Engineer: The target is a Nif11 family protein from a Desulfobacteraceae bacterium: MQQKINRKKSMVDFIVAAVEDRSLGVEFARNLKSQTKAKEILAYLHGLGYVGITIENCEQILGIVNKYGKAGEDPLQ

The starting binder is a nanobody, numbered sequentially: QVQLQESGGGLVQPGGSLRLSCAASGDISSFKMLGWYRQSPGKQRELVATITGSGFPFHVYSVKGRFTISRENAKNAWYLQMNSLKPEDTGVYYCHARLDDYRESWGQGTQVTVSS

The two are predicted to dock like this:
Amino acid sequence: MQQKINRKKSMVDFIVAAVEDRSLGVEFARNLKSQTKAKEILAYLHGLGYVGITIENCEQILGIVNKYGKAGEDPLQ
Amino acid sequence: QVQLQESGGGLVQPGGSLRLSCAASGDISSFKMLGWYRQSPGKQRELVATITGSGFPFHVYSVKGRFTISRENAKNAWYLQMNSLKPEDTGVYYCHARLDDYRESWGQGTQVTVSS
């Protein structure tokens, strides 16, 4: 029998965790800045244990942040 | 199993500097990621900095510009240079290695106290 495989935490796992734990979402937002790059987001999320998150996932996050930030309106307003 | 040992902690005044070292019992050149974490009293362990196998460093916003992670594969070691230390940096600092998707190792922790 090959080595047991534990499930890698992925992007969905991070989203669920951030919804359930406000402090996680706040800290994540603090690590995002206008000059943040996808590699930095990847390193951060991998450091939190979400090793199933891909660079493409991080590029999508940046695309969402840039879209709402560049629209000039707060998405929560 | 790779064993990790921290050194370089201690008591320092605000504005001071410390250099933490992590020594691994084996070859680190193939490890996916190396890191430093800290735990302050009453709080959960938090990420401070990481460095990838290719040498790409990342520092969390609260230490960026003050702390620098680095690695020396030839010595099976990595470091955290901590400058401009603040009382809020006080805590137990742990080194961490991710060997691959399934294996990781932690050090035992070294105390850093920043106090006047």
């Amino acid at each position: 029998m090959q080595q047991k495989i534990n499930r890698k935490k992925s992007m969905v796992d991070f989203i669920v965790a951030a919804v359930e734990d406000r402090s996680l979402g706040v800290e994540f937002a603090r690590n995002l800045k206008s000059q943040t790059k996808a590699k930095e987001i990847l390193a951060y999320l991998h450091g939190l244990g979400y090793v199933g998150i891909t660079i493409e996932n991080c590029e999508q996050i940046l695309g969402i942040v840039n879209k709402y930030g560049k629209a000039g309106e707060d998405p929560l307003q | 199993q790779v064993q990790l040992q921290e050194s370089g902690g201690g008591l320092v005044q605000p504005g001071g500097s410390l250099r933490l070292s992590c020594a691994a019992s084996g070859d680190i050149s193939s490890f996916k990621m190396l890191g430093w974490y800290r735990q302050s009293p009453g709080k959960q362990r938090e990420l401070v900095a990481t460095i990838t196998g290719s040498g790409f460093p990342f520092h969390v916003y609260s230490v960026k510009g003050r702390f620098t992670i680095s690695r020396e594969n030839a010595k099976n070691a990595w470091y955290l240079q901590m400058n401009s230390l603040k009382p809020e940096d006080t805590g137990v600092y742990y080194c961490h290695a991710r060997l691959d998707d399934y294996r990781e190792s932690w050090g035992q922790g070294t105390q850093v106290t920043v106090s006047s």

How does it sit?

Analyst: Structures and binding effects here are all computed, not measured. The binder's Met33, Tyr37, Leu47, Phe56, Phe58 and Val60 cover the target helix spanning Lys39 to Gly47. Binder Lys64 and Asp101 form salt bridges with target Glu40 and Lys8, respectively.

Engineer: Each candidate mutates the reference, the best binder so far. What about glycine 53 to serine, phenylalanine 58 to serine and arginine 98 to isoleucine?

Analyst: Gly53 has no stable contact, Phe58 covers target Glu40, Ala43 and Tyr44, and Arg98 meets target Val51. The candidate comes out far behind in the prediction. No reliable pose emerges, leaving the cause unclear.

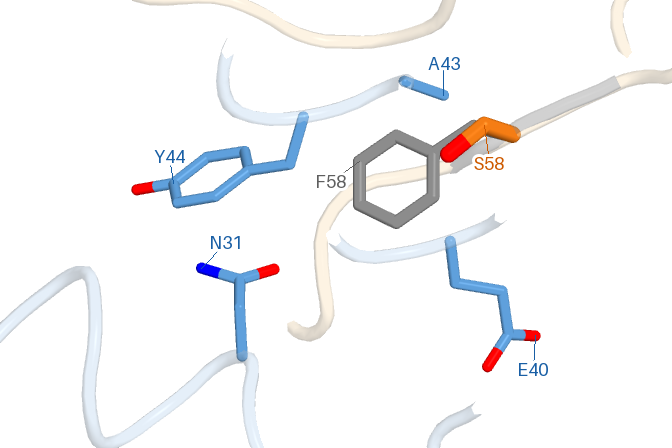
Phenylalanine 58 to serine on the reference pose, with the old side chain gray, the new orange, and target Asn31, Glu40, Ala43 and Tyr44 blue. Here and below, any dashes link polar atoms that lie close in one sampled model; the description keeps to bonds found in a majority of the models.

Engineer: Threonine 50 to tyrosine, phenylalanine 58 to aspartate and arginine 98 to leucine?

Analyst: Thr50 grazes target Ala43 and Gly47, adding to those Phe58 and Arg98 contacts. Predicted affinity decreases sharply, with no dependable pose. Aspartate might repel target Glu40.

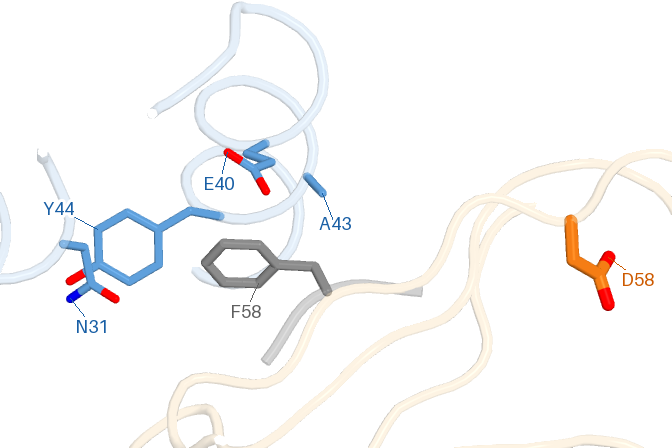
Phenylalanine 58 to aspartate on the reference pose, near target Glu40 and Tyr44.

Engineer: Phenylalanine 56 to leucine, phenylalanine 58 to tryptophan and aspartate 101 to asparagine?

Analyst: The phenylalanines flank target Glu40, Phe56 also touching Lys39, and Asp101 pairs with target Lys8. Predicted affinity decreases. The placement is uncertain, but neutral asparagine cannot keep a salt bridge.

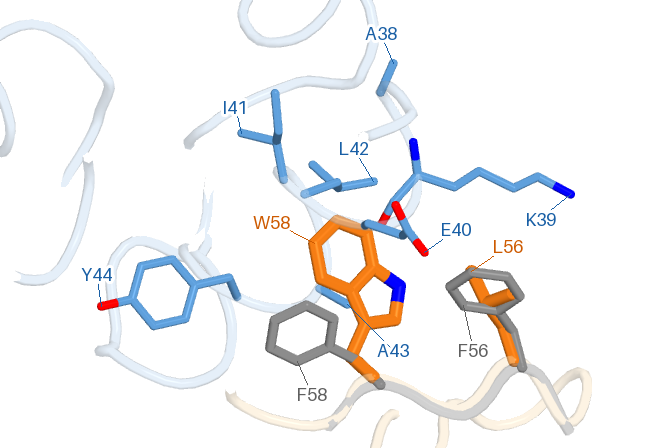
Leucine 56 and tryptophan 58 on the reference pose, beside target Lys39 to Tyr44.

Engineer: Phenylalanine 58 to tryptophan, with arginine 98 and tyrosine 102 both to glycine?

Analyst: Phe58 lies on the target helix, Arg98 meets target Val51, and Tyr102 skims target Ile5 and Asn6. This comes out behind in the prediction, without a settled pose. The glycines may loosen CDR3.

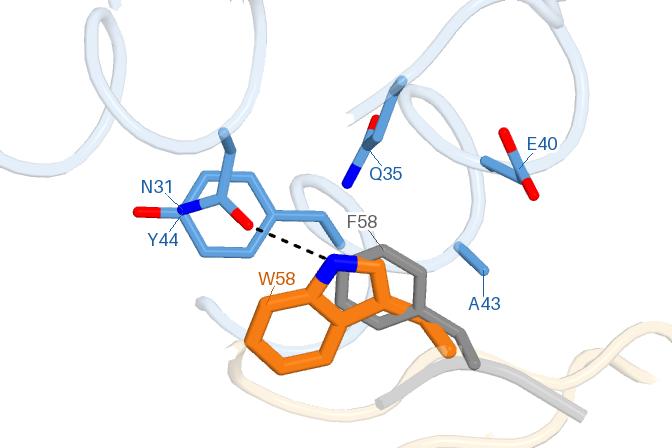
Phenylalanine 58 to tryptophan, near target Glu40, Ala43 and Tyr44.

Engineer: Threonine 50 to aspartate, with phenylalanine 56 and arginine 98 both to asparagine?

Analyst: These residues reach target Ala43 and Gly47, Lys39 and Glu40, and Val51, respectively. Predicted affinity decreases steeply. No convincing pose appears; perhaps small polar groups cover this surface poorly.

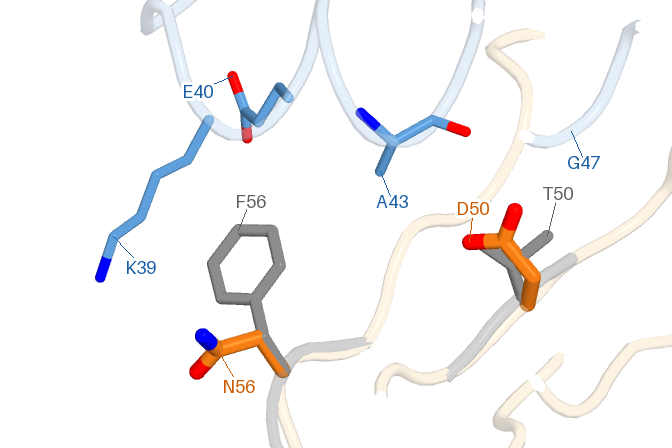
Asparagine 56 and aspartate 50 on the reference pose, near target Lys39 and Ala43.

Engineer: Phenylalanine 56 to tyrosine, proline 57 to isoleucine and phenylalanine 58 to serine?

Analyst: Both rings contact target Glu40 and its neighbours, while Pro57 has no lasting partner. The candidate comes out far ahead in the prediction and becomes the reference. Tyr56 rests against target Lys39 and Leu42, Ile57 brushes Glu40 and Ala43, and Ser58 hydrogen-bonds to Gln35 while still touching Ala43 and Tyr44. Binder Met33, Leu47 and Thr50 gain contacts too, suggesting CDR2 lets the helix seat more closely. Serine 58 also appeared in a losing candidate, so credit belongs to the combination.

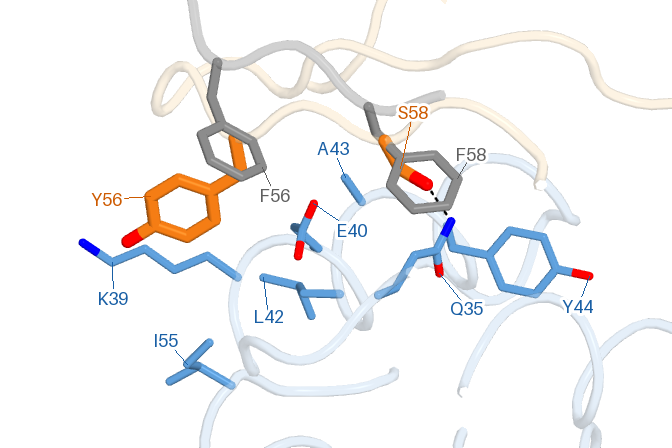
Serine 58 and tyrosine 56, near target Gln35, Lys39 and Leu42.

Engineer: Threonine 50 to histidine, isoleucine 57 to methionine and tyrosine 102 to valine?

Analyst: Thr50 now nestles against target Ala43 and Gly47, Ile57 brushes the same helix, and Tyr102 lies along target Asn6 to Lys8. Predicted affinity decreases greatly, with no reliable pose. Histidine may crowd the helix.

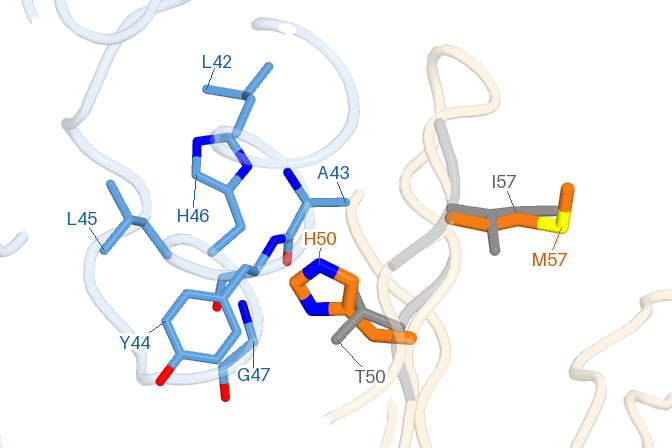
Histidine 50 and methionine 57 on the reference pose, near target Ala43 and Gly47.

Engineer: Glycine 53 to serine alone?

Analyst: Gly53 has no persistent target contact. The prediction puts this candidate behind. Serine finds no partner either, so contacts don't explain it; the loop may need glycine's flexibility.

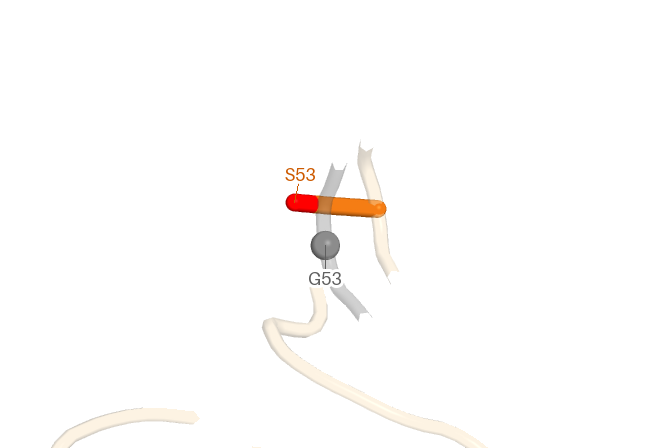
Glycine 53 to serine, with no target residue close enough to draw.

Engineer: Tyrosine 102 to arginine, arginine 103 to valine and serine 105 to glycine?

Analyst: Only Tyr102 keeps contact, along target Asn6 to Lys8. There is a large decrease in predicted affinity. Arg102 merely skims target Gln3 and Ile5, and binder Met33 loses target His46. Arginine may sit poorly beside this positively charged stretch.

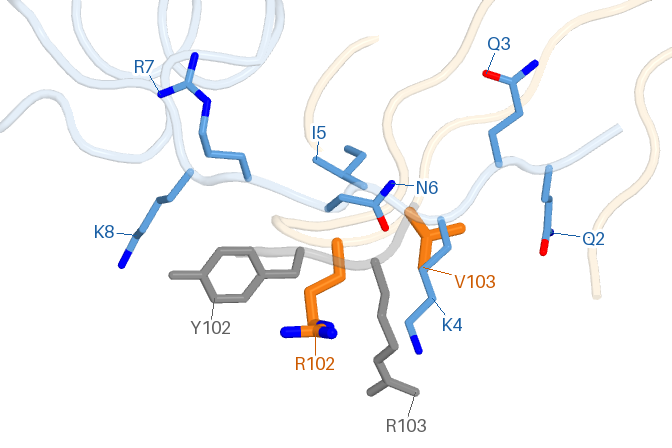
Arginine 102 and valine 103, beside target Gln2 to Lys8.

Engineer: Aspartate 101 to phenylalanine?

Analyst: Asp101 holds the salt bridge to target Lys8. The candidate falls far behind in the prediction. The pose changes, with Phe101 among target Asn31, Leu32, Ile41 and Tyr44, suggesting the charge pair helps orient the binder.

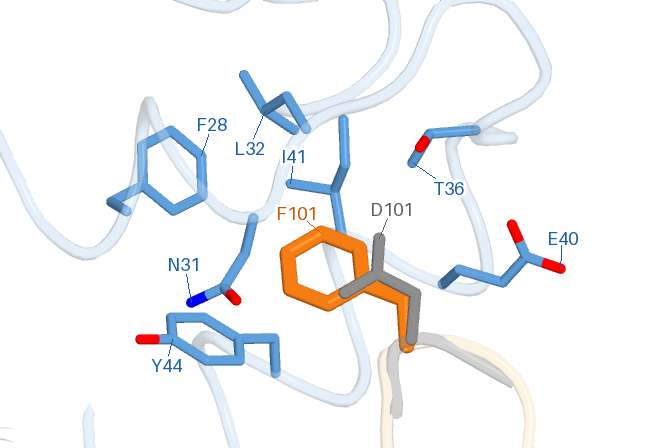
Aspartate 101 to phenylalanine, with the old binder on the new pose, near target Leu32 and Tyr44.

Engineer: Threonine 52 to tyrosine, tyrosine 56 to glutamate and leucine 99 to glutamine?

Analyst: Thr52 touches target Ala43, Tyr56 covers target Lys39 and Leu42, and Leu99 has no regular partner. Predicted affinity decreases heavily, and the pose is unresolved. Crowding at 52 or losing the ring at 56 could contribute.

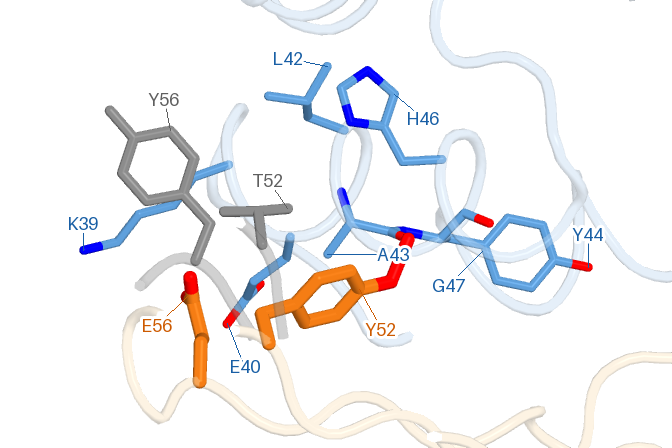
Tyrosine 52 and glutamate 56, near target Lys39, Leu42 and Ala43.

Engineer: Tyrosine 102 to glutamine?

Analyst: The ring runs along target Asn6, Arg7 and Lys8. Predicted affinity is essentially unchanged, and the reference stays. Gln102 only grazes target Lys4, while binder Ser58 gains contact with target Glu40. The ring seems dispensable.

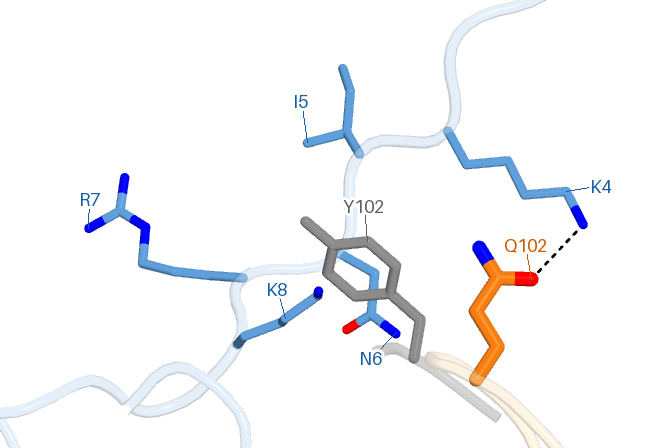
Tyrosine 102 to glutamine, beside target Lys4 to Lys8.

Engineer: Tyrosine 56 to aspartate, aspartate 101 to proline and arginine 103 to asparagine?

Analyst: Tyr56 covers target Lys39 and Leu42, Asp101 pairs with target Lys8, and Arg103 is unengaged. This lands far behind in the prediction. Asp56 keeps only Lys39, and both binder Asp101's and Lys64's salt bridges vanish. Those losses probably outweigh new backbone hydrogen bonds to target Gln3 and Ile5.

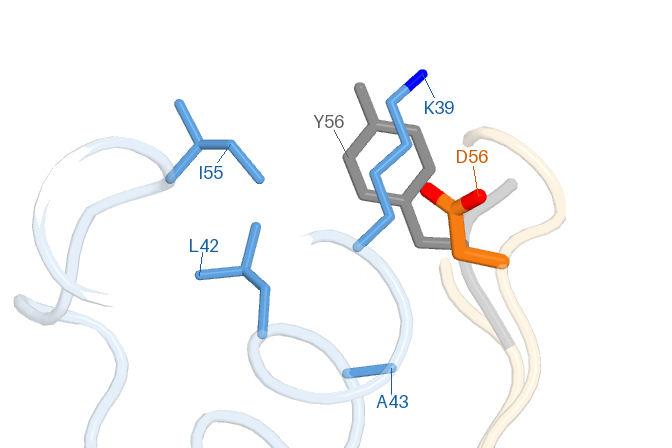
Tyrosine 56 to aspartate, near target Lys39 and Leu42.

Engineer: Isoleucine 57 to valine, tyrosine 102 to tryptophan and glutamate 104 to alanine?

Analyst: Ile57 brushes target Glu40 and Ala43, Tyr102 follows target Asn6 to Lys8, and Glu104 has no stable contact. Predicted affinity decreases sharply. Without a trustworthy pose, the reason stays open.

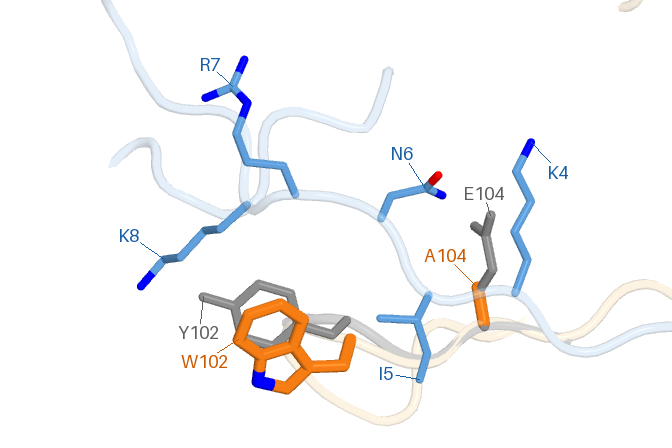
Tryptophan 102 and alanine 104 on the reference pose, beside target Lys4 to Lys8.

Engineer: Aspartate 101 to tryptophan?

Analyst: Asp101 is target Lys8's charge partner. The prediction places this far behind. In a different pose, Trp101 touches target Thr36, Glu40 and Tyr44 and hydrogen-bonds to Asn31's backbone. Like phenylalanine, it apparently cannot replace the charge pair.

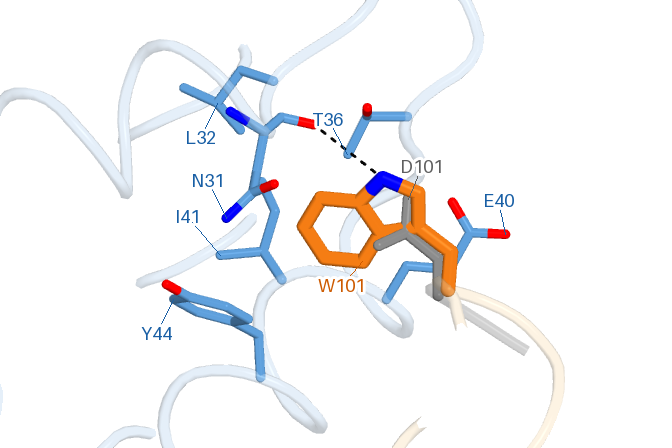
Aspartate 101 to tryptophan, with the old binder on the new pose, near target Asn31 and Tyr44.

Engineer: Methionine 33 to valine?

Analyst: Met33, in CDR1, leans on target His46 and Gly47. Predicted affinity increases, making this the reference. Val33 retains His46, and binder Val2, Tyr102 and Glu104 gain backbone hydrogen bonds to target Gln2, Ile5 and Gln3, respectively. The shorter side chain may let the target's N-terminal strand settle alongside CDR3.

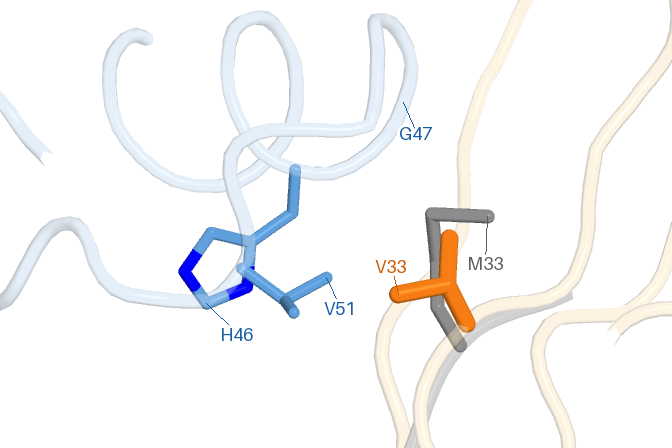
Methionine 33 to valine, near target His46, Gly47 and Val51.

Engineer: Leucine 34 to valine, arginine 98 to isoleucine and aspartate 100 to serine?

Analyst: Only Arg98 consistently meets the target, at Ile5 and Val51. The candidate comes out far behind in the prediction. The pose shifts, putting Ile98 against target Gly47. The other mutations make no steady contact but might reshape the loops.

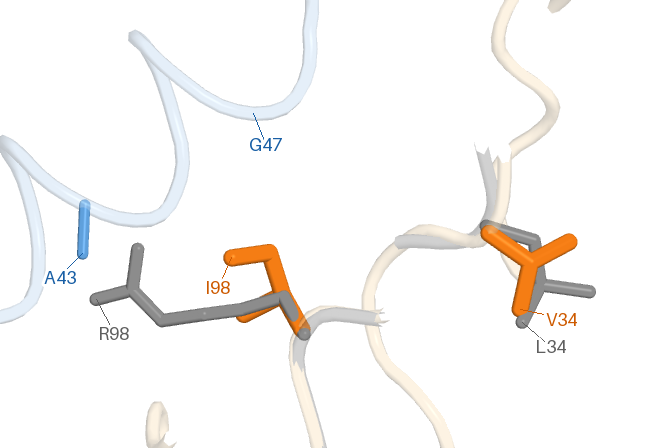
Isoleucine 98 and valine 34, with the old binder on the new pose, near target Ala43 and Gly47.

Engineer: Serine 54 to glutamate, arginine 98 to isoleucine and arginine 103 to tyrosine?

Analyst: Ser54 has no lasting partner, Arg98 touches target Ile5 and Val51, and Arg103 skims target Gln2, Gln3 and Ile5. Predicted affinity increases, and this becomes the reference. Ile98 keeps Val51, Tyr103 lies against target Gln2 and Lys4, and Glu54 stays unengaged, while binder Tyr61 loses packing against target Asn31. Less positive charge near the target's lysines may help, though no mutation is isolated and isoleucine 98 also appears in losing candidates.

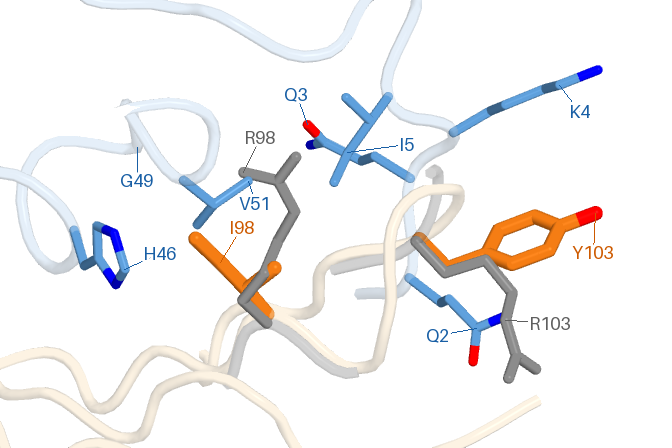
Isoleucine 98 and tyrosine 103, near target Gln2, Lys4 and Val51.

Engineer: Which design is best overall?

Analyst: That last one, far ahead of the start in the prediction and with a confidently modelled interface: QVQLQESGGGLVQPGGSLRLSCAASGDISSFKVLGWYRQSPGKQRELVATITGEGYISHVYSVKGRFTISRENAKNAWYLQMNSLKPEDTGVYYCHAILDDYYESWGQGTQVTVSS

It carries Val33, Glu54, Tyr56, Ile57, Ser58, Ile98 and Tyr103.

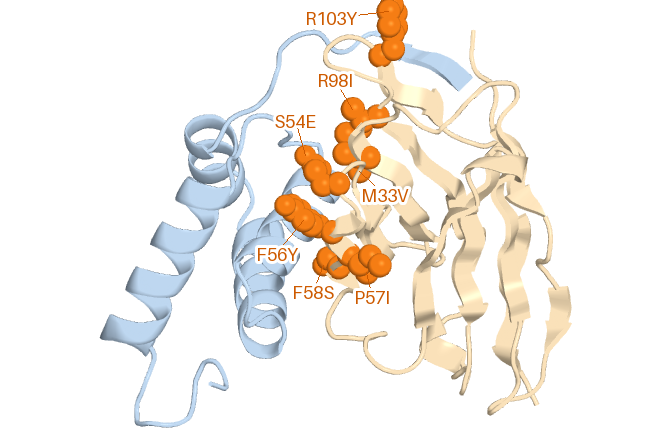
The final complex, target pale blue and binder pale orange, with side chains that differ from the start as orange spheres.

Engineer: What does this target want from a binder?

Analyst: The predictions favor a close fit to its Lys39 to Gly47 helix: compact binder residues at 33, 50 and 52, and tyrosine 56 with isoleucine 57 and a hydrogen-bonding serine 58. Framework Tyr37, Leu47, Val60 and Tyr61 support the interface, with Lys64 opposite target Glu40.

In CDR3, they favor aspartate 101 for target Lys8 and backbone pairing with the target's N-terminal strand, where position 102 accepts tyrosine or glutamine. Isoleucine 98 and tyrosine 103 suit the final combination.

They disfavor aromatics at 101 and serine at 53. More tentatively, since these came with other mutations, they argue against bulk at 50 or 52, acids at 56 and arginine at 102.